# Substitutions in a minibinder against an AA1-like domain-containing protein

The target is an AA1-like domain-containing protein from Botryosphaeriaceae.

Target sequence: MYLPTVLAGFFALSAVAMPLSSLEPRDLKCARPGDCNRLLDFTISTPRGNDGQIKVDFTIWDDNKATNATTTCSASWKAGTDGWPQQYTTCDDDEFEWSFSKFNSATEWHMEAAHGYLDSPNFYVRSFFNGTAVDADFKCETDATGTRECSLKPDRVINLRWYASIA

Starting minibinder sequence: MRDLPRELRERFAARPAPPAVREEVRRALADARSPHEALRAVRSVLSLGPPPTDVPYEPWVAILRNDDPDDPFPFEIYLVYAEGR

Predicted starting complex, target first:
Amino acid sequence: MYLPTVLAGFFALSAVAMPLSSLEPRDLKCARPGDCNRLLDFTISTPRGNDGQIKVDFTIWDDNKATNATTTCSASWKAGTDGWPQQYTTCDDDEFEWSFSKFNSATEWHMEAAHGYLDSPNFYVRSFFNGTAVDADFKCETDATGTRECSLKPDRVINLRWYASIA
Amino acid sequence: MRDLPRELRERFAARPAPPAVREEVRRALADARSPHEALRAVRSVLSLGPPPTDVPYEPWVAILRNDDPDDPFPFEIYLVYAEGR
């Protein structure tokens, strides 16, 4: 059943051949274990006037049935430079890796992630995920020092969809 | 940033598995609905053993999400049939 629906009308262009279920909330596109890595508790801080470091912290969760693993990841780089991780860097669990494949701003970027794990005894898999965050995903505040801190809105996660595995 | 799907396709297009193996893999993947199910199906068809411990690990299979709107099959599969050393 179409909504008229697509109040933004133009979603119909992208969805005209697709079942309506693909227009469900983001969590439904990641309904099965292993379909996504999820970014939880993502925060990023930006100093006033490029005076200092941009800092990013998040938790990443892979809910696949073989591992159901989580880890924390972080990075920092000098504000006003292109110093974000542009190649895979490891998380606290070094089987998780990530990078910003595109970084437009604290609240607009594209992330690549990879996770290596034993799917079963003697079957090591490395799976790859990517996804985008946009301004609407975040709430931002500026503290007394002028540091802008952005975090995910309540109950929001960033989904990184699976796109490849090698074994 | 690299175009990882293109690199995977190029890396694993070296030697196709025999037709019977490819058909068996395709049949096993018909019911897979998630990456986990797909990897388990491939493993069970290919009976993959541990990687050789005295050589660099070489991936034997790549499974990619199929975004082709004209193809209802959810995966692209690239098999490398590695002969022993």
């Amino acid at each position: 059943m179409y909504l008229p629906t697509v109040l933004a009308g133009f979603f119909a262009l992208s969805a005209v051949a697709m079942p309506l279920s693909s227009l469900e909330p983001r969590d439904l596109k990641c309904a099965r274990p292993g379909d996504c890595n999820r970014l939880l508790d993502f925060t990023i801080s930006t100093p006033r006037g490029n005076d200092g470091q941009i800092k990013v912290d998040f938790t990443i969760w892979d809910d696949n049935k073989a591992t159901n693993a989580t880890t924390t990841c972080s990075a920092s780089w000098k504000a006003g430079t292109d110093g974000w991780p542009q190649q895979y860097t490891t998380c606290d669990d070094d089987e998780f890796e990530w990078s910003f494949s595109k970084f437009n701003s604290a609240t607009e970027w594209h992330m690549e992630a990879a996770h290596g794990y034993l799917d079963s005894p003697n079957f090591y898999v490395r799976s790859f995920f990517n996804g985008t965050a946009v301004d609407a995903d975040f709430k931002c505040e500026t503290d007394a020092t002028g540091t802008r801190e952005c975090s995910l809105k309540p109950d929001r996660v960033i989904n990184l969809r699976w796109y490849a595995s090698i074994a | 940033m690299r175009d990882l799907p293109r690199e995977l396709r190029e890396r694993f297009a070296a030697r196709p598995a025999p037709p019977a193996v490819r058909e068996e893999v395709r049949r096993a993947l018909a019911d897979a609905r998630s990456p986990h199910e797909a990897l388990r199906a491939v493993r069970s068809v290919l009976s993959l053993g541990p990687p050789p411990t005295d050589v660099p690990y070489e991936p034997w299979v790549a499974i990619l999400r199929n975004d082709d709107p004209d193809d209802p099959f959810p995966f692209e599969i690239y098999l490398v049939y590695a002969e022993g050393r």

All structures and outcomes described here are computed predictions that no experiment has verified.

## Glu37Gln and Ile63Gln

Binder Glu37, in helix 3, only grazes target Arg32. Ile63, in the binder's first strand, packs against target Trp162 and pairs through its backbone with Ser165. With glutamine at both positions, predicted affinity decreases sharply. No reliable bound structure emerges, but a polar amide is plausibly a poor partner for the tryptophan ring.

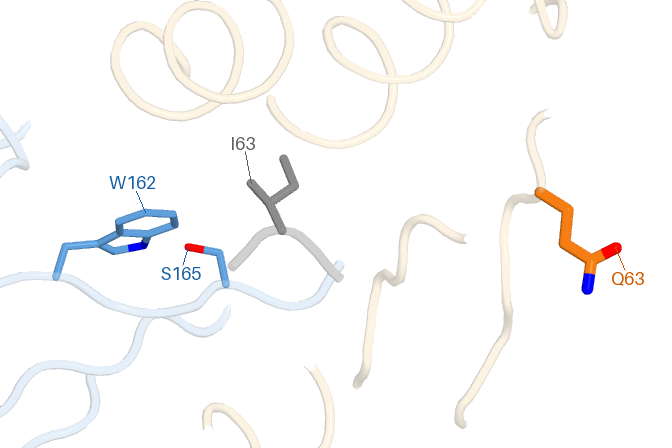
Ile63Gln overlaid on the earlier pose near target Trp162 and Ser165, with the old side chain gray, the new one orange and target residues blue. Each close-up shows one of several predicted models, with close polar atoms joined by dashes; the description keeps to bonds found in a majority of the models.

## Tyr57Arg, Ala62Leu and Ile63Phe

Again from the starting design, this variant replaces Ile63 beside target Trp162, along with Ala62, which brushes target Ser165 and Ile166, and the loop residue Tyr57, which has no lasting target contact. It is expected to be a much weaker binder. Its placement is uncertain. Phenylalanine may be too bulky for position 63, though any of the substitutions could be responsible.

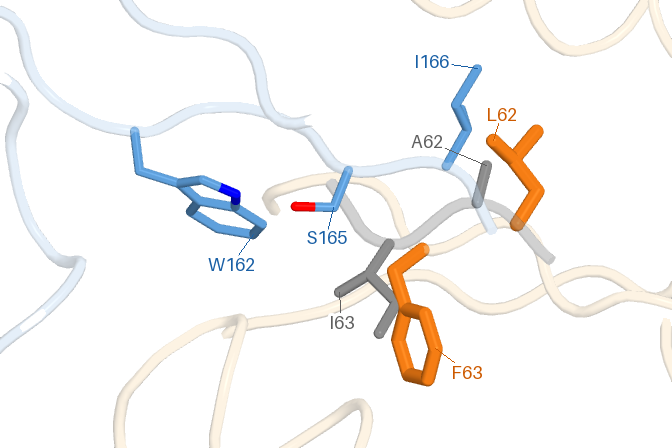
Ile63Phe and Ala62Leu overlaid on the earlier pose, with target Trp162, Ser165 and Ile166.

## Glu37Arg, Ala62Leu and Ile63Leu

This combination changes the lightly engaged Glu37 and Ala62, together with Ile63 against target Trp162. Predicted affinity increases, and the variant becomes the running best.

Leu63 preserves the packing and backbone pairing, Leu62 still only skims the target, and Arg37 makes no persistent contact. Elsewhere, binder Phe12 gains packing on target Ile166, while binder Arg40 loses a hydrogen bond to the backbone of target Asp119. The leucines may fill the space around the paired strands better, but their contributions are not separated here.

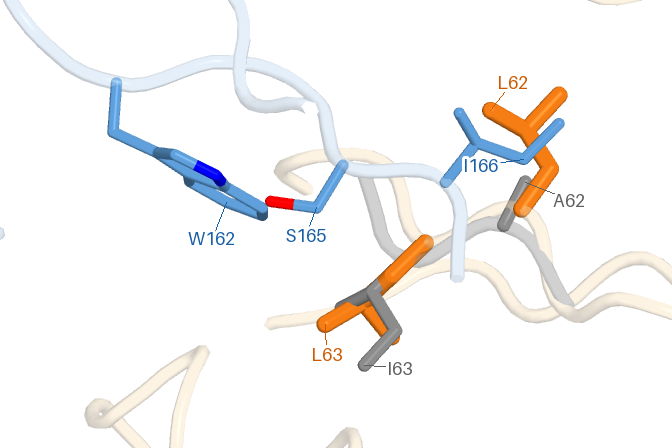
Ile63Leu and Ala62Leu with target Trp162, Ser165 and Ile166.

## Leu63Thr and Leu64Ile

In the running best, Leu63 rests on target Trp162 and Leu64 on target Ala164. Replacing them with threonine and isoleucine causes a large decrease in predicted affinity, leaving no dependable pose. Both new residues generally suit strands, so lost nonpolar surface or altered shape is a likelier cause than strand preference.

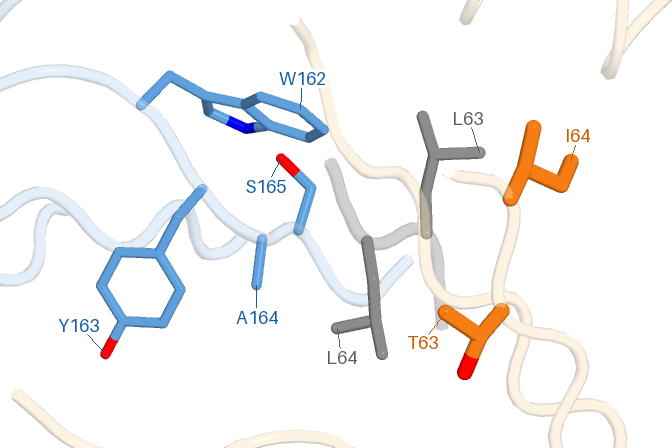
Leu63Thr and Leu64Ile overlaid on the earlier pose, with target Trp162, Tyr163, Ala164 and Ser165.

## Arg65Thr

Binder Arg65 packs along target Arg161, Trp162 and Tyr163, hydrogen-bonds to the Trp162 backbone and pairs with the Tyr163 backbone. It also brings its positive charge close to that of Arg161. With threonine here, the design is expected to be a far weaker binder, and it cannot be placed with confidence. Arginine's reach and hydrogen bonding apparently outweigh any repulsion.

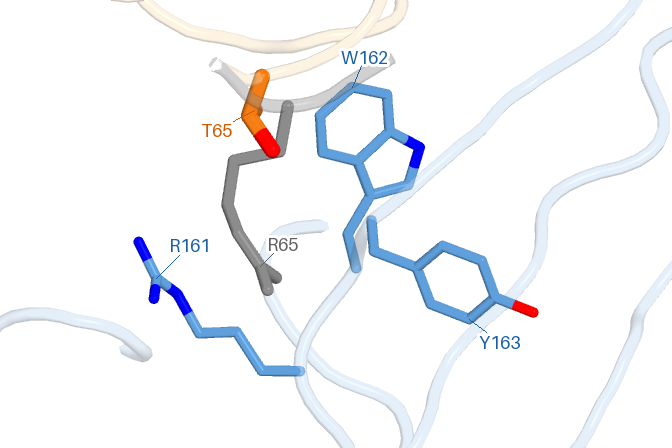
Arg65Thr overlaid on the earlier pose, with target Arg161, Trp162 and Tyr163.

## Leu63Gln and Arg65Phe

Binder Leu63 and Arg65 both lie against target Trp162. When they become glutamine and phenylalanine, predicted affinity falls steeply and no convincing complex forms. Phenylalanine offers bulk without arginine's side-chain hydrogen bonding, but its effect cannot be distinguished from that of the glutamine.

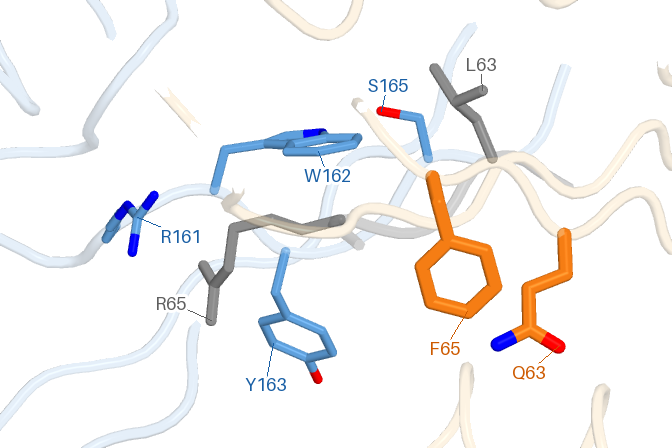
Arg65Phe and Leu63Gln overlaid on the earlier pose, with target Arg161, Trp162, Tyr163 and Ser165.

## Leu4Trp and Val61Asn

Leu4, in the binder's first helix, packs on target Glu112 and Tyr163, while binder Val61 pairs with the backbone of target Ala167. The doubly substituted design is expected to be a much weaker binder. Its binding geometry is unresolved. Tryptophan may crowd its site, or asparagine, which favors strands less than valine does, may loosen the pairing.

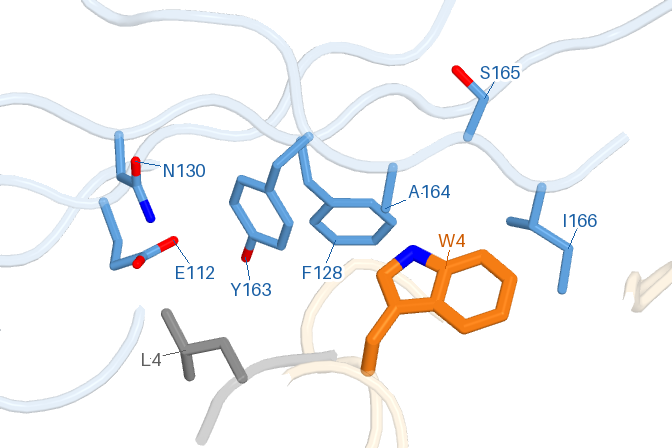
Leu4Trp overlaid on the earlier pose, with target residues including Glu112, Phe128 and Tyr163.

## Ala82Pro

Ala82 lies in a loop near the binder's C-terminus and makes no sustained target contact. Proline here increases predicted affinity and is carried into the new running best. It too stays clear of the target, but binder His36 now packs on and hydrogen-bonds to target Tyr117. Proline may restrict the backbone helpfully, although the contacts do not show how that would reach His36.

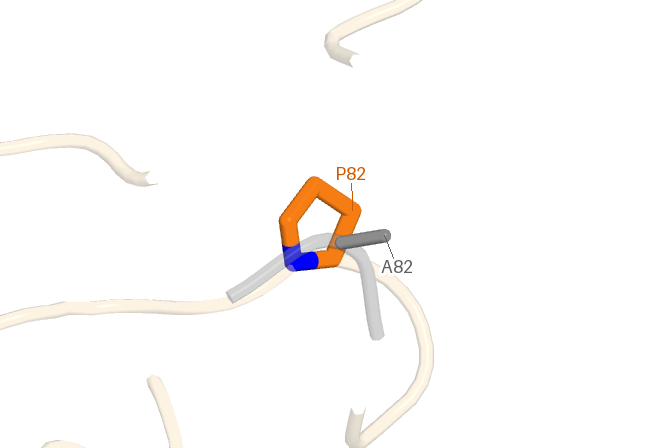
Ala82Pro, with no target residue near enough to be drawn.

## His36Gln and Pro51Glu

His36, in the binder's third helix, hydrogen-bonds to target Tyr117 and Asp119 and packs against both, as well as Val125. Binder Pro51, in a loop, rests on target Phe123 and Ala167. Predicted affinity is essentially unchanged by the substitutions, and the running best stands.

Gln36 keeps the hydrogen bond to Tyr117 and the packing on Asp119, whereas Glu51 merely brushes target Asn122. Binder Arg43 and Pro52 gain packing on Ala167, which may offset the losses.

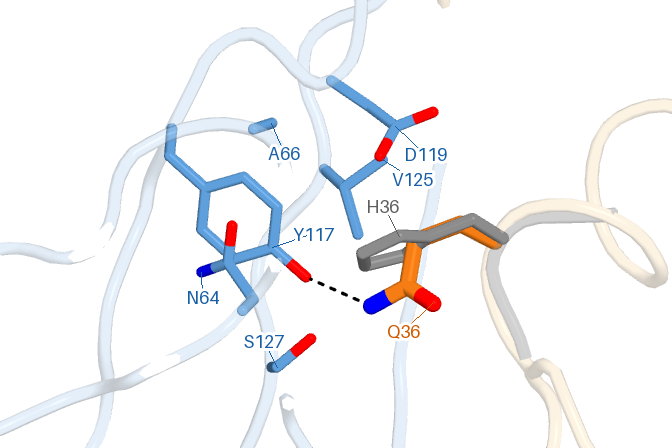
His36Gln with target residues including Tyr117, Asp119 and Val125.

## Arg43Val, Pro50Arg and Leu62His

Binder Arg43, in helix 3, packs on target Phe123 and hydrogen-bonds to the Ala167 backbone. Pro50 rests on target Asn122, and Leu62 lightly touches target Ala164, Ser165 and Ile166. Together, the substitutions greatly decrease predicted affinity.

The binder shifts. Val43 retains Phe123 but cannot supply arginine's hydrogen bond, Arg50 has no stable partner, and His62 packs on Ile166. Binder Arg40 loses its hydrogen bond to target Ser120, and Pro51 loses its packing. New backbone hydrogen bonds from binder Asp68 and Asp71 to target Arg26 evidently do not compensate.

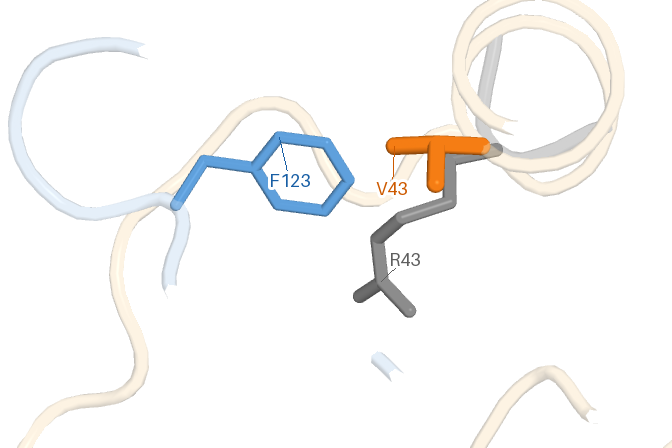
Arg43Val with target Phe123.

## Leu62Val, Leu64Met and Val80Phe

Binder Leu62 and Leu64 skim the target strand from Trp162 to Ile166, and Val80, in the binder's second strand, grazes Ile166. This variant is expected to be a far weaker binder.

Val62 packs on Ile166, Met64 remains a light contact, and Phe80 has no regular contact. The binder moves, separating its Pro5, His36 and Leu39 from their packing on target Tyr163, Asp119 and Ala167, respectively. All the new residues are hydrophobic, which suggests that shape matters here too.

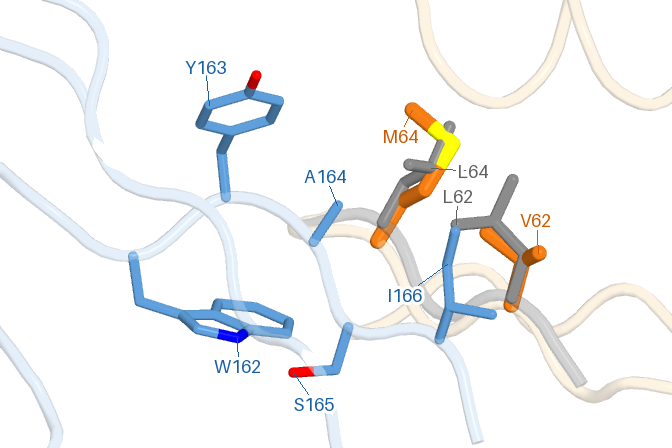
Leu64Met and Leu62Val with the target strand from Trp162 to Ile166.

## Pro35Val, Leu64Ile and Phe75Arg

Binder Pro35, in helix 3, and Phe75, in strand 2, both pack on target Trp162, while Leu64 makes glancing contacts nearby. Predicted affinity drops markedly when all are replaced.

Val35 still reaches Trp162 and Ile64 resembles its predecessor, but Arg75 no longer engages the target, and binder His36 loses its hydrogen bond to target Asp119. Removing an aromatic partner from the tryptophan is a plausible cause, though it is not tested alone.

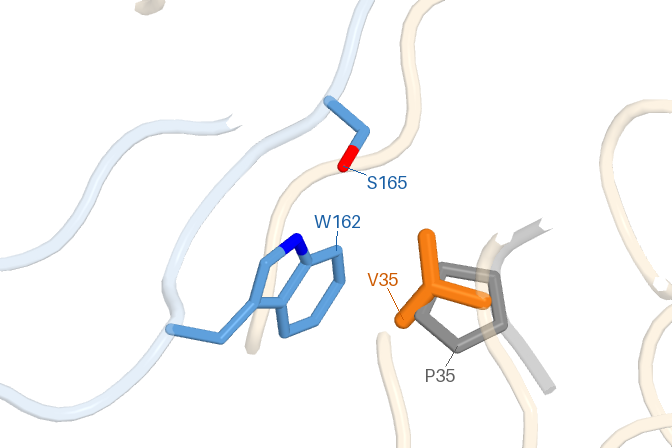
Pro35Val with target Trp162 and Ser165.

## Pro50Ala

The binder loop residue Pro50 packs on target Asn122. Alanine leaves predicted affinity about the same and is not carried forward. It makes the same contact, so the proline ring appears dispensable.

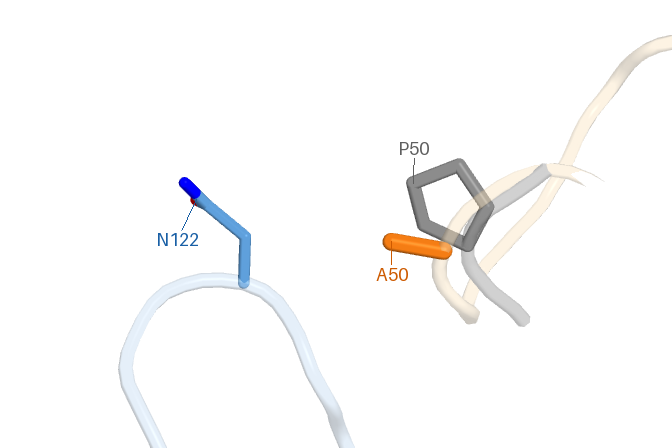
Pro50Ala with target Asn122.

## Arg33Ala

Arg33, in a binder loop, only just reaches target Arg32. The alanine variant is expected to be neither a stronger nor a weaker binder, and arginine stays. Ala33 also grazes Arg32, suggesting that neither side-chain length nor the like charge matters much here.

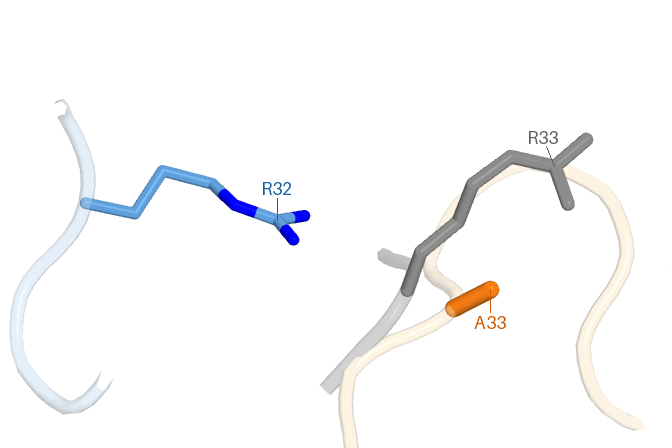
Arg33Ala with target Arg32.

## Leu4Tyr and Trp60Arg

Binder Leu4 now packs on target Tyr163, and Trp60, in strand 1, lies against target Ile166 and Ala167. With tyrosine and arginine in their places, the design is expected to be a stronger binder and becomes the running best.

Tyr4 keeps Tyr163, adds packing on target Ser101, His110 and Glu112, and hydrogen-bonds to Ser101. Arg60 maintains the tryptophan's contacts. Meanwhile, binder Arg11 approaches the like-charged target Arg126, and binder Leu39 loses target Phe123. A ring tipped with a hydroxyl seems suited to the partly polar patch around position 4, but Arg60 may share the credit.

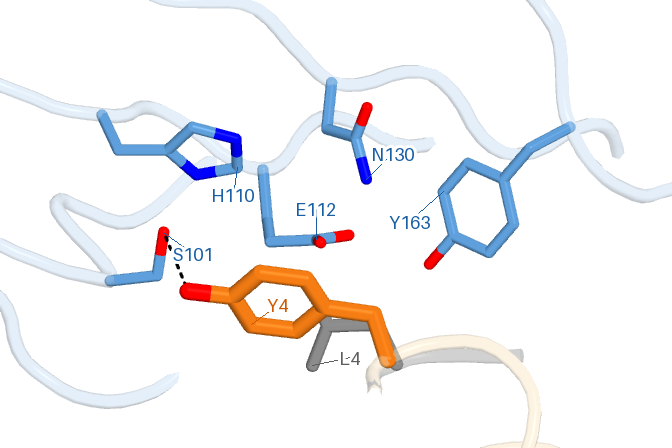
Leu4Tyr with target Ser101, His110, Glu112, Asn130 and Tyr163.

## Val80Ala

Binder Val80 has only a marginal contact with target Ile166. Shortening it to alanine sharply decreases predicted affinity.

Ala80 loses that contact and the binder is repositioned. Its Tyr4 no longer packs on target Ser101 and Tyr163, nor its Leu8 on target Phe128. Binder Arg2 instead forms a salt bridge with target Glu97 and lies against the like-charged Arg126. Valine may support the packing that positions helix 1, a role that could also be disturbed by the larger phenylalanine tried earlier.

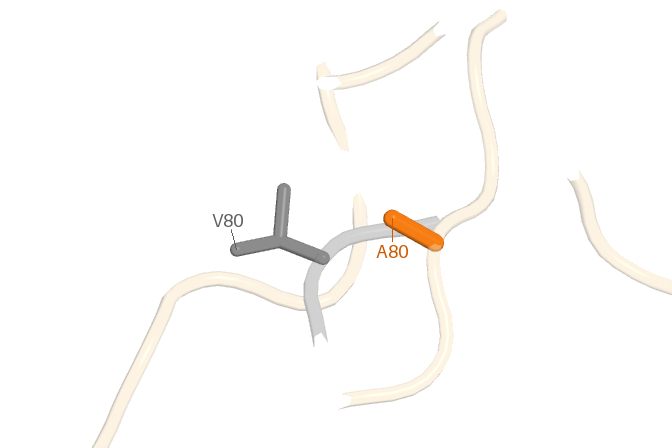
Val80Ala, with no target residue near enough to be drawn.

## Leu62Ala

Binder Leu62 packs on target Ile166 in the running best. Restoring the original alanine gives what is expected to be a much weaker binder.

Ala62 still meets Ile166, but binder Tyr4 loses its packing on target Ser101, Glu112 and Tyr163 and gains Phe128, while binder Leu39 regains target Phe123. Leucine therefore seems to help hold helix 1 in place. Its particular shape may matter, since valine and histidine also reach Ile166 in variants with far lower predicted affinity.

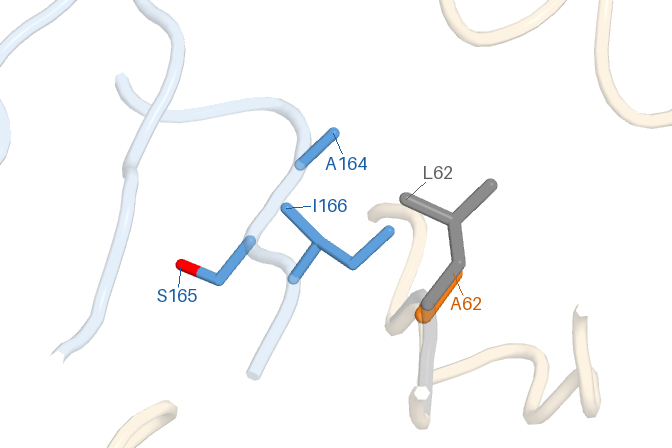
Leu62Ala with target Ala164, Ser165 and Ile166.

## Leu63Gln

Binder Leu63, which packs on target Trp162 and pairs with Ser165, is now changed alone. Predicted affinity decreases greatly. Gln63 keeps both interactions, and binder Leu39 gains target Phe123, so the pattern of contacts does not explain the loss. The likely cost is burying a polar amide beside tryptophan, consistent with the earlier variants carrying glutamine or threonine here.

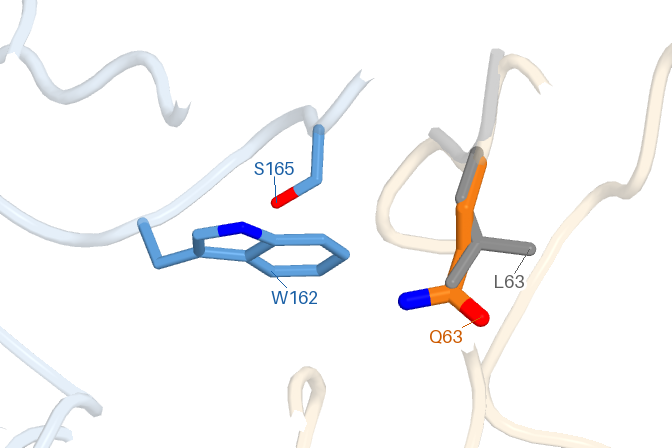
Leu63Gln with target Trp162 and Ser165.

## The final design and the target's preferences

The best design overall carries Leu4Tyr, Glu37Arg, Trp60Arg, Ala62Leu, Ile63Leu and Ala82Pro. Its interface is modelled with confidence, and it is expected to be a far stronger binder than the starting design.

Final sequence: MRDYPRELRERFAARPAPPAVREEVRRALADARSPHRALRAVRSVLSLGPPPTDVPYEPRVLLLRNDDPDDPFPFEIYLVYPEGR

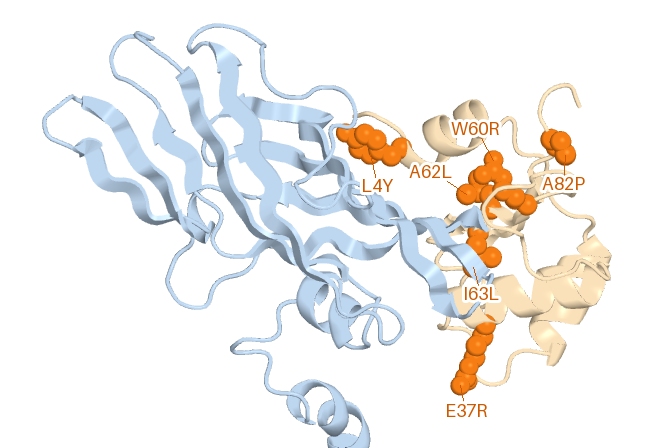
The final complex, with the target pale blue, the binder pale orange and side chains that differ from the start as orange spheres.

The predictions favor a binder strand that pairs, through positions 61, 63 and 65, with target Ala167, Ser165 and Tyr163. Single substitutions support leucine at 62 against target Ile166, a nonpolar aliphatic residue at 63 against Trp162, and a long, hydrogen-bonding arginine at 65. Behind the contact surface, they favor valine at 80 and proline at 82.

Evidence from combined substitutions is less certain. It favors binder Phe75 beside target Trp162, Tyr4 reaching Ser101, Arg43 bonding to Ala167, and retention of Val61 and Leu64. Position 36 appears to accept histidine or glutamine as a hydrogen-bonding partner for target Tyr117, and binder positions 33 and 50 tolerate alanine.

The predictions argue against placing a polar side chain at binder position 63, shortening residues 62, 65 or 80, or assuming that a residue with little target contact is free to change.